# Substitutions in a helical minibinder against an allene oxide cyclase barrel-like protein

The binder covered a surface formed mainly by β-strands, where isoleucine and aromatic side chains lay among charged ones. This surface belonged to an allene oxide cyclase barrel-like domain-containing protein from Actinomycetes, and the 76-residue minibinder met it with two helices and their connecting loop.

Target sequence: MSVVHEGIWEPQIRNEQNVNVADPQVGQIGSYYDELYDSSRELLGITIGRYEIRYKKVGGAVLTYYSEDLFLRDGIIHAEGWADFNDVKNGVWVGYPAVGLDGVYRGLDGRREWRVIEPDQPVEARISLHG

Starting binder: MSEEQKRAHLREVEDFLRLFKFVLDIYESRSDPFSRKLLEIAIKHYEVDLEHYRKLAREMGIPEEDFEEVKRRVFG

The predicted pose of the binder on its target:
Amino acid sequence: MSVVHEGIWEPQIRNEQNVNVADPQVGQIGSYYDELYDSSRELLGITIGRYEIRYKKVGGAVLTYYSEDLFLRDGIIHAEGWADFNDVKNGVWVGYPAVGLDGVYRGLDGRREWRVIEPDQPVEARISLHG
Amino acid sequence: MSEEQKRAHLREVEDFLRLFKFVLDIYESRSDPFSRKLLEIAIKHYEVDLEHYRKLAREMGIPEEDFEEVKRRVFG
């Protein structure tokens, strides 16, 4: 059993953060509320998430932990994991493991991925779950 | 349970509660029926999570008053 959502258009509707984007500091956090639209621009659901700047490594990587719930028309998905905040800022695909908690996703797992296309604009996202 | 483990759990509870408050504030600000329906589902989901956090705190030996103090710090 597989479920794939590609070409998701995900505007951020609300956020609260203390992150210095130009020079992120360990311990800085953000919370966000996004809407998810399919390729036909129909509303699929919402994302409720948070992240924390956890480590700045020698060599410049800024390891950031993301944790989010996706409340979709047909069920609930949870995703969490690490991304380099530099990749986020540079429009590189980032992603982390996802698990289906409810609905058509129950018992499936896979990945949640996204990238910034333009600063302060909706991100592109995709979700792939398998049984 | 060590005191460090108890403090770490309470920190997780505070982080969760700040997210939960963020969601509640958004719900109060939205009027679109579909968005509100999804937010109601999220709120119910987080109410269950809150009870799991409280149960785990009790099992770890964290006093109820410490748990309630964290709630007060977030909600007032």
């Amino acid at each position: 059993m597989s479920v794939v959502h590609e070409g998701i258009w995900e505007p951020q509707i609300r956020n609260e953060q203390n992150v210095n984007v130009a020079d992120p500091q360990v311990g800085q956090i953000g919370s966000y509320y996004d809407e998810l639209y399919d390729s036909s621009r129909e509303l699929l659901g919402i994302t409720i998430g948070r992240y924390e700047i956890r480590y700045k490594k020698v060599g410049g990587a800024v390891l950031t932990y993301y944790s989010e719930d996706l409340f979709l028309r047909d069920g609930i998905i949870h995703a969490e994991g690490w991304a380099d905040f530099n990749d986020v800022k540079n429009g590189v695909w980032v992603g982390y493991p996802a698990v289906g908690l409810d609905g058509v996703y129950r018992g499936l797992d896979g990945r949640r991925e996204w990238r910034v296309i333009e600063p302060d604009q909706p991100v592109e996202a995709r979700i792939s779950l398998h049984g | 349970m060590s005191e460090e483990q108890k403090r770490a759990h309470l920190r997780e509870v505070e982080d969760f509660l700040r997210l939960f408050k963020f969601v509640l504030d958004i719900y109060e600000s939205r009027s679109d029926p579909f968005s509100r329906k999804l937010l109601e589902i999220a709120i119910k989901h987080y109410e269950v999570d809150l009870e799991h956090y409280r149960k785990l705190a009790r099992e770890m030996g964290i006093p109820e008053e410490d748990f309630e103090e964290v709630k007060r710090r977030v909600f007032g």

All structures and binding outcomes here were computed, and none was measured. Each trial modified the best binder so far, called the reference, and was compared with it.

## Trial 1: Leu19Gln and Tyr27Phe

In the binder's first helix, Leu19 rested against target Ile48, while Tyr27 had no consistent contact. Substituting both caused a large predicted loss, with no reliable placement of the binder. A polar glutamine may have suited the isoleucine poorly, although neither substitution was tested alone.

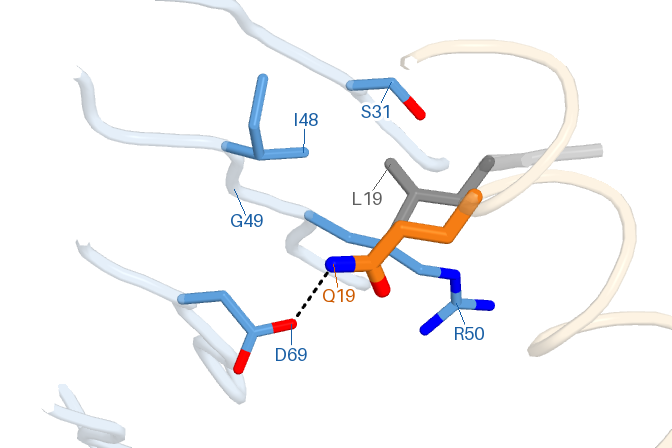
Leu19Gln near target Ile48 and Arg50, with the old side chain gray, the new one orange and target residues blue. Each close-up shows one of several predicted models, with close polar atoms joined by dashes; only those that persist from model to model count as bonds in the text.

## Trial 2: Phe22Ile

Binder Phe22, also in the first helix, lay across target Arg14, Asn15, Glu16, Ser31, Tyr32 and Tyr33. With isoleucine there, the modelled interface deteriorated sharply. The binder's position became uncertain, perhaps because a short, branched side chain could not cover the same area as a flat ring.

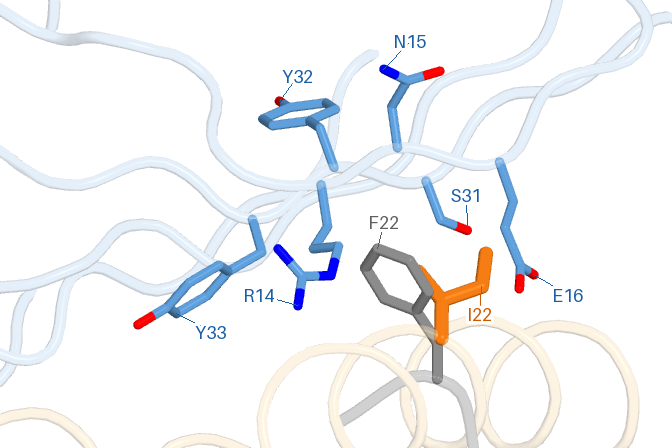
Phe22Ile superimposed on the reference, beside target Arg14 to Glu16 and Ser31 to Tyr33.

## Trial 3: Phe22Leu

Leucine was next to replace the ring that spanned those two target strands. The predicted effect was strongly negative, and no dependable pose emerged. In this reference, hydrophobic character alone apparently did not make up for the ring.

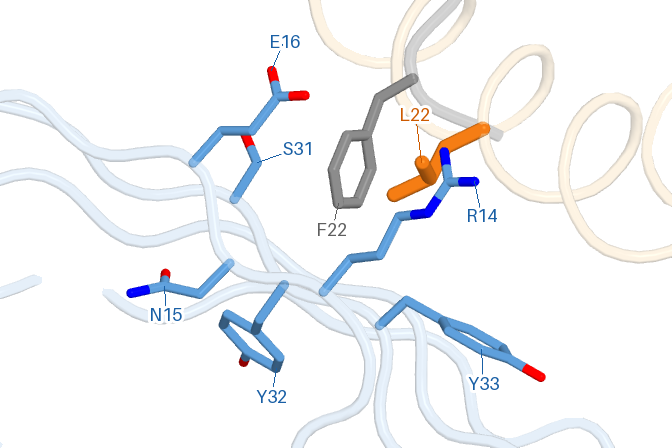
Phe22Leu beside target Arg14, Glu16, Ser31 and Tyr33.

## Trial 4: Val23Ile and Leu39Ala

Binder Val23 touched target Ile48 from the first helix, and Leu39 reached target Tyr33 and Ile46 from the second. Together the substitutions brought a large predicted loss and left the docking unresolved. Alanine may have opened a cavity, or isoleucine may have crowded its neighbours.

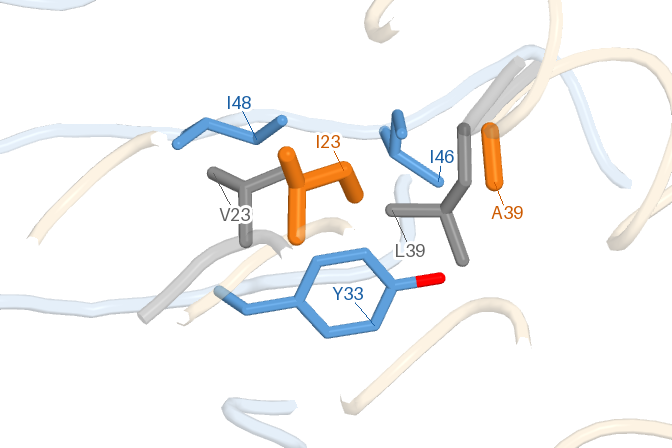
Val23Ile and Leu39Ala with target Tyr33, Ile46 and Ile48.

## Trial 5: His45Arg

His45, in the binder's second helix, leaned on target Phe71. The modelled interface improved with arginine. The new side chain kept Phe71 and reached target Ile76, while binder Leu38 and Ile41 also met Phe71. Binder Asp15 no longer sat near the like-charged target Glu52. Arginine's length and flat guanidinium group plausibly favored packing around the aromatic ring. This variant became the reference.

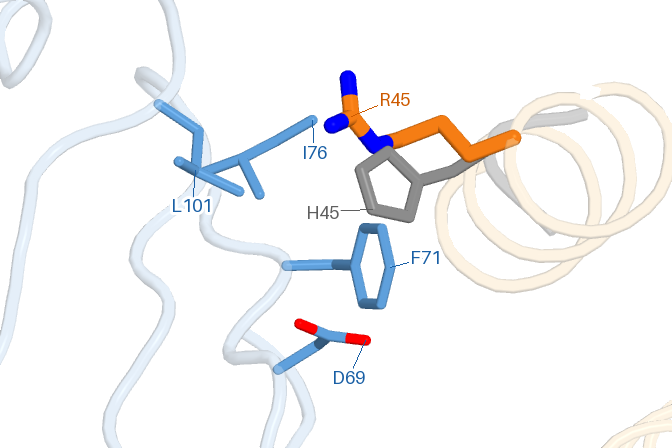
His45Arg with target Asp69, Phe71, Ile76 and Leu101.

## Trial 6: Asp15Tyr

Binder Asp15, in the first helix, now lay against target Arg50. Replacing it with tyrosine left the modelled interface about as good as before. The ring touched target Ile29 and Arg50, and binder Glu12 formed a salt bridge with Arg50. These added contacts gave no clear advantage, and the reference was kept.

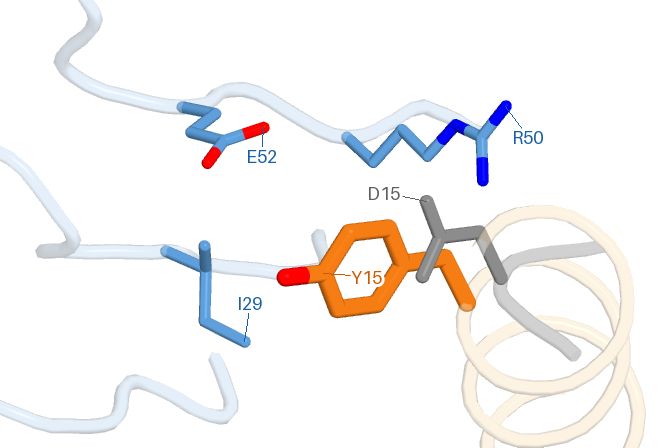
Asp15Tyr with target Ile29, Arg50 and Glu52.

## Trial 7: Asp15Ser and Tyr46Phe

Binder Asp15 bordered target Arg50, while Tyr46, in the second helix, contacted target Ile48 and Phe71 and hydrogen-bonded to Asp69. The predicted effect of the pair was neutral. Ser15 hydrogen-bonded to Arg50, but Phe46 held no lasting contact. Either the tyrosine's interactions were dispensable or the serine offset their loss. Neither substitution was carried forward.

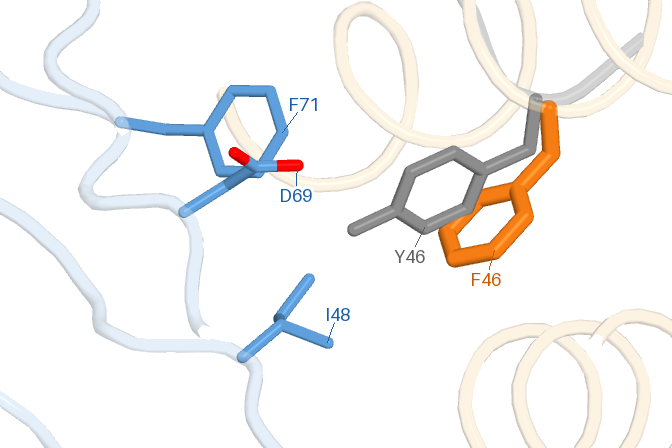
Tyr46Phe with target Ile48, Asp69 and Phe71.

## Trial 8: Arg45Val

Binder Arg45 extended over target Phe71 and Ile76. A large predicted loss followed its substitution with valine, and the binder could not be placed with confidence. Valine lacks the reach and planar group of both histidine and arginine and is less favorable in helices, any of which could have mattered.

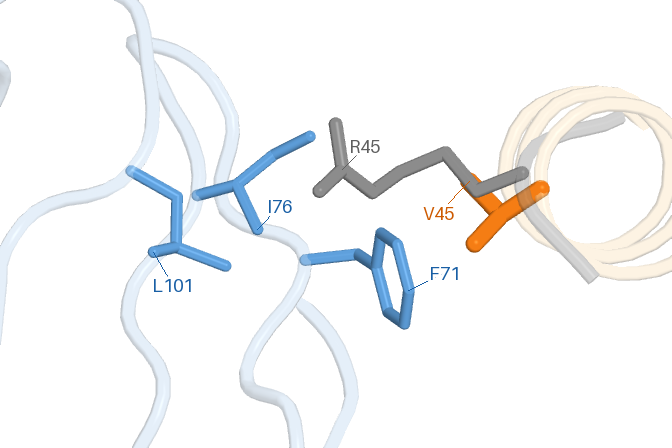
Arg45Val superimposed on the reference, near target Phe71, Ile76 and Leu101.

## Trial 9: Arg30Lys

In the binder's loop, Arg30 formed a salt bridge with target Glu35 but sat near the positive target Arg14. Lysine produced no appreciable predicted change. It kept the bridge and touched target Tyr33, while binder Ser29 lost its hydrogen bond to Arg14 and binder Tyr46 left target Phe71. Either positive side chain seemed adequate, and the reference retained arginine.

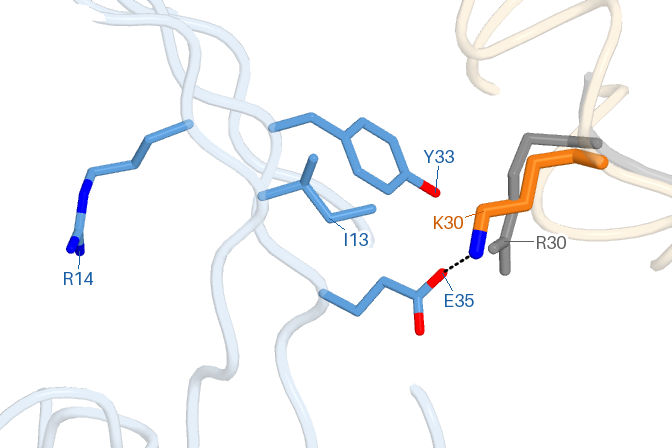
Arg30Lys with target Ile13, Arg14, Tyr33 and Glu35.

## Trial 10: Ile26Val and Phe34Glu

Binder Ile26, in the first helix, contacted target Arg14 and Tyr33. Phe34, in the second, rested on target Leu43 and Arg73, both in loops. The two substitutions yielded a predicted gain. Val26 kept the same partners, and Glu34 formed a salt bridge with Arg73.

Binder Arg30 now touched target Ile13 and escaped the like charge of Arg14, although binder Leu38 lost target Phe71 and binder Arg45 lost target Ile76. Better charge pairing was a plausible explanation, but neither substitution could be credited separately. Both entered the new reference.

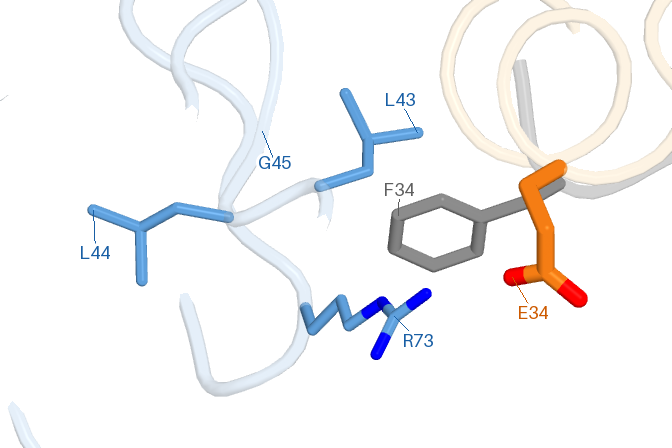
Phe34Glu with target Leu43, Gly45 and Arg73.

## Trial 11: Phe22Tyr and Leu38Met

Binder Phe22 still covered the strands around target Arg14 and Tyr33, and Leu38, in the second helix, sat over target Gly45 and Ile46. The modelled interface deteriorated greatly, leaving no trustworthy arrangement. The added hydroxyl may have lacked room, or flexible methionine may have fitted less well.

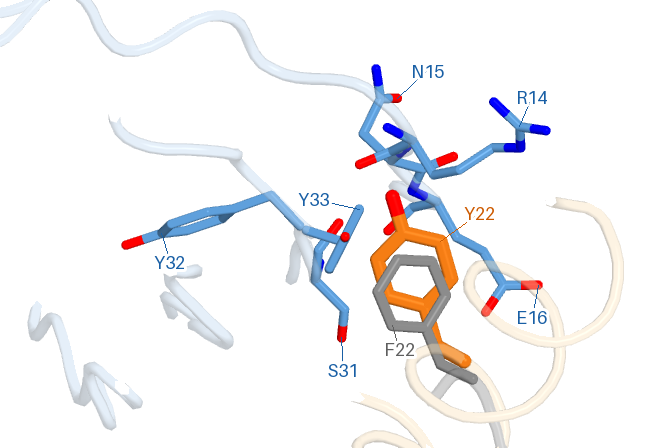
Phe22Tyr superimposed on the reference, beside target Arg14, Glu16, Ser31 and Tyr33.

## Trial 12: Phe22Leu and Ala42Ser

This trial paired leucine at the binder's Phe22 site with serine at Ala42, a second-helix residue facing target Phe71. The modelled interface held roughly level. Leu22 retained target Arg14, Glu16, Ser31 and Tyr32 but lost Asn15 and Tyr33, and Ser42 still touched Phe71. Binder Glu12 paired with target Arg50, while binder Asp15 and Asp25 approached like charges.

The contacts did not explain the contrast with trial 3. The substitutions adopted since then, or Ser42 itself, may have made leucine tolerable. The reference stayed unchanged.

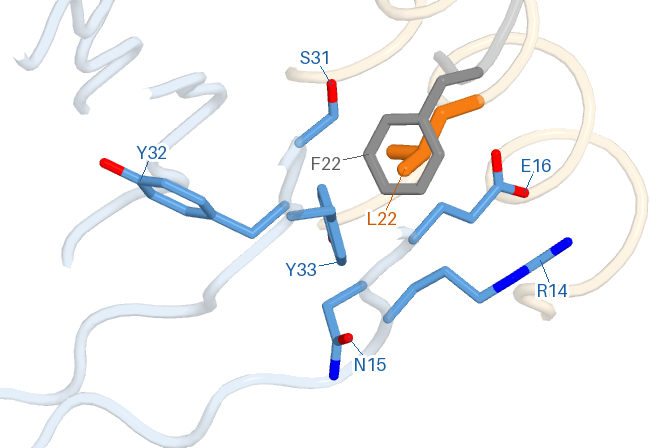
Phe22Leu with target Arg14, Glu16, Ser31 and Tyr32.

## Trial 13: Leu38Val and Tyr46Ser

Binder Leu38 covered target Gly45 and Ile46, while binder Tyr46 engaged target Ile48, Phe71 and Asp69. Shortening both had a strongly negative predicted effect. Val38 kept its partners and added target Phe71 and Arg73, but Ser46 made no persistent contact, and binder Ser29 lost its bond to target Arg14. Since Phe46 had been tolerated without steady contacts, lost contacts alone were an incomplete explanation. Reduced bulk at either position may have contributed.

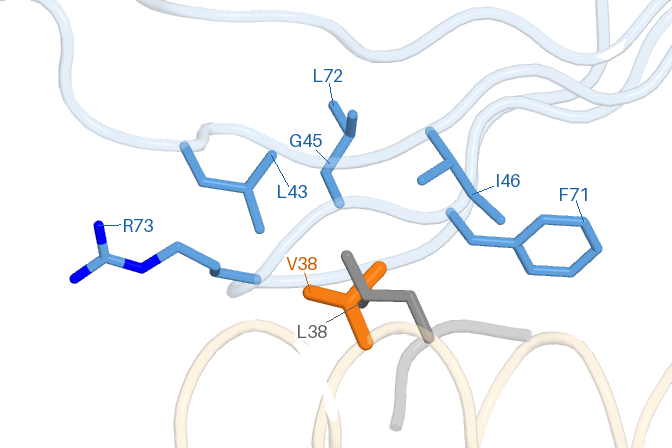
Leu38Val with target Gly45, Ile46, Phe71 and Arg73.

## Trial 14: Val26Tyr

Binder Val26 nestled against target Arg14 and Tyr33. Tyrosine led to a large predicted loss, with no convincing bound pose. A space that accepted isoleucine and valine was probably too tight for the ring.

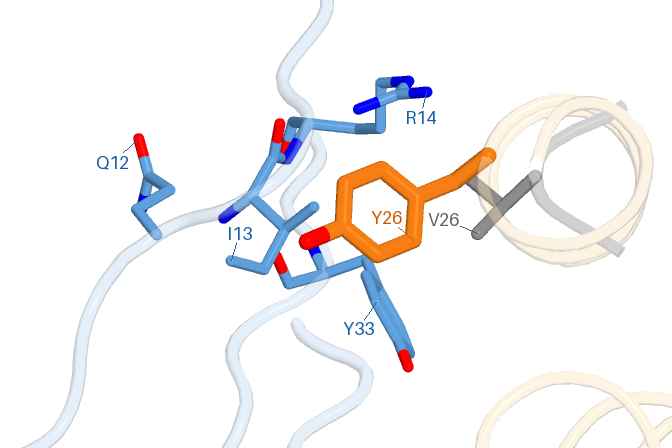
Val26Tyr superimposed on the reference, near target Gln12, Ile13, Arg14 and Tyr33.

## Trial 15: Phe22Gln and Ser29Gly

Binder Phe22 spanned its two target strands, and Ser29, late in the first helix, hydrogen-bonded to target Arg14. The modelled interface deteriorated severely, and the binder's placement was unclear. That hydrogen bond had vanished harmlessly in trial 9, which made polar glutamine a likelier cause, though glycine could also have loosened the helix.

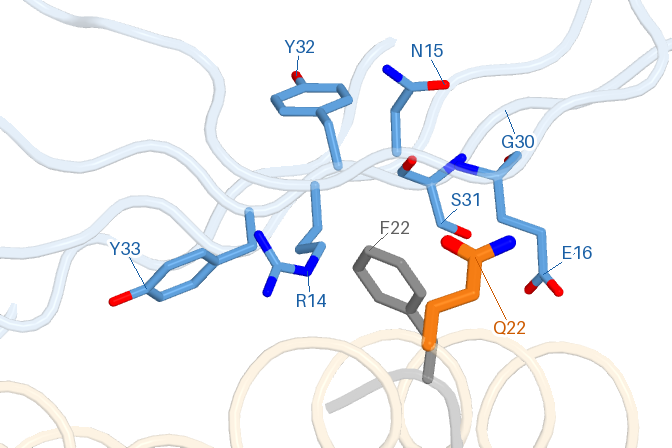
Phe22Gln superimposed on the reference, beside target Arg14, Glu16, Ser31 and Tyr33.

## Trial 16: Phe22Lys

Lysine replaced the binder ring lying on target Arg14 to Glu16 and Ser31 to Tyr33. The predicted loss was large. The binder adopted a different pose, in which Lys22 hydrogen-bonded to the backbone of target Leu72 and Arg73. The original site probably disfavored a flexible, positive side chain so close to Arg14.

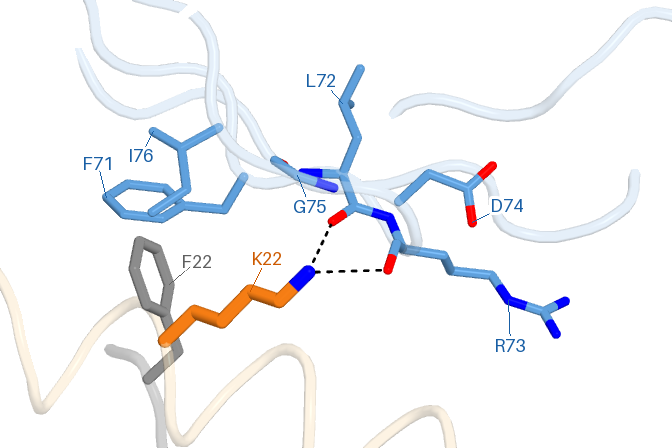
Phe22Lys with the reference superimposed on the variant, near target Phe71, Leu72 and Arg73.

## The final design: Ile26Val, Phe34Glu and His45Arg

The best design was the reference from trial 10. It showed a large predicted gain over the starting binder, and its interface was modelled with confidence.

Final binder: MSEEQKRAHLREVEDFLRLFKFVLDVYESRSDPESRKLLEIAIKRYEVDLEHYRKLAREMGIPEEDFEEVKRRVFG

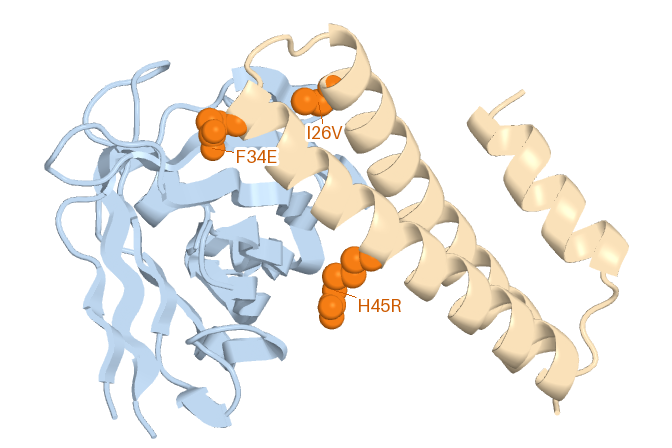
The final complex, with the target pale blue, the binder pale orange and the side chains that differ from the start as orange spheres.

## What the predictions favored on this target

The predictions favored phenylalanine at binder position 22, across the strands bearing target Arg14 and Tyr33, with a compact aliphatic residue beside it at 26. Binder Leu19, Val23, Leu38, Leu39 and Tyr46 covered the hydrophobic stretch around target Ile46 and Ile48, although these were only substituted in pairs. Target Phe71 was best served by arginine at binder position 45, accompanied by Ile41 and a small residue at 42.

The favored design also paired charges, with a positive residue at binder position 30 facing target Glu35 and glutamate at 34 facing target Arg73. Position 15 accepted varied side chains.

The predictions argued against isoleucine or lysine at binder position 22, tyrosine at 26 and valine at 45. Leucine at 22 depended on the rest of the binder, while tyrosine or glutamine there, glutamine at 19, alanine at 39 and serine at 46 appeared only in unfavorable pairs.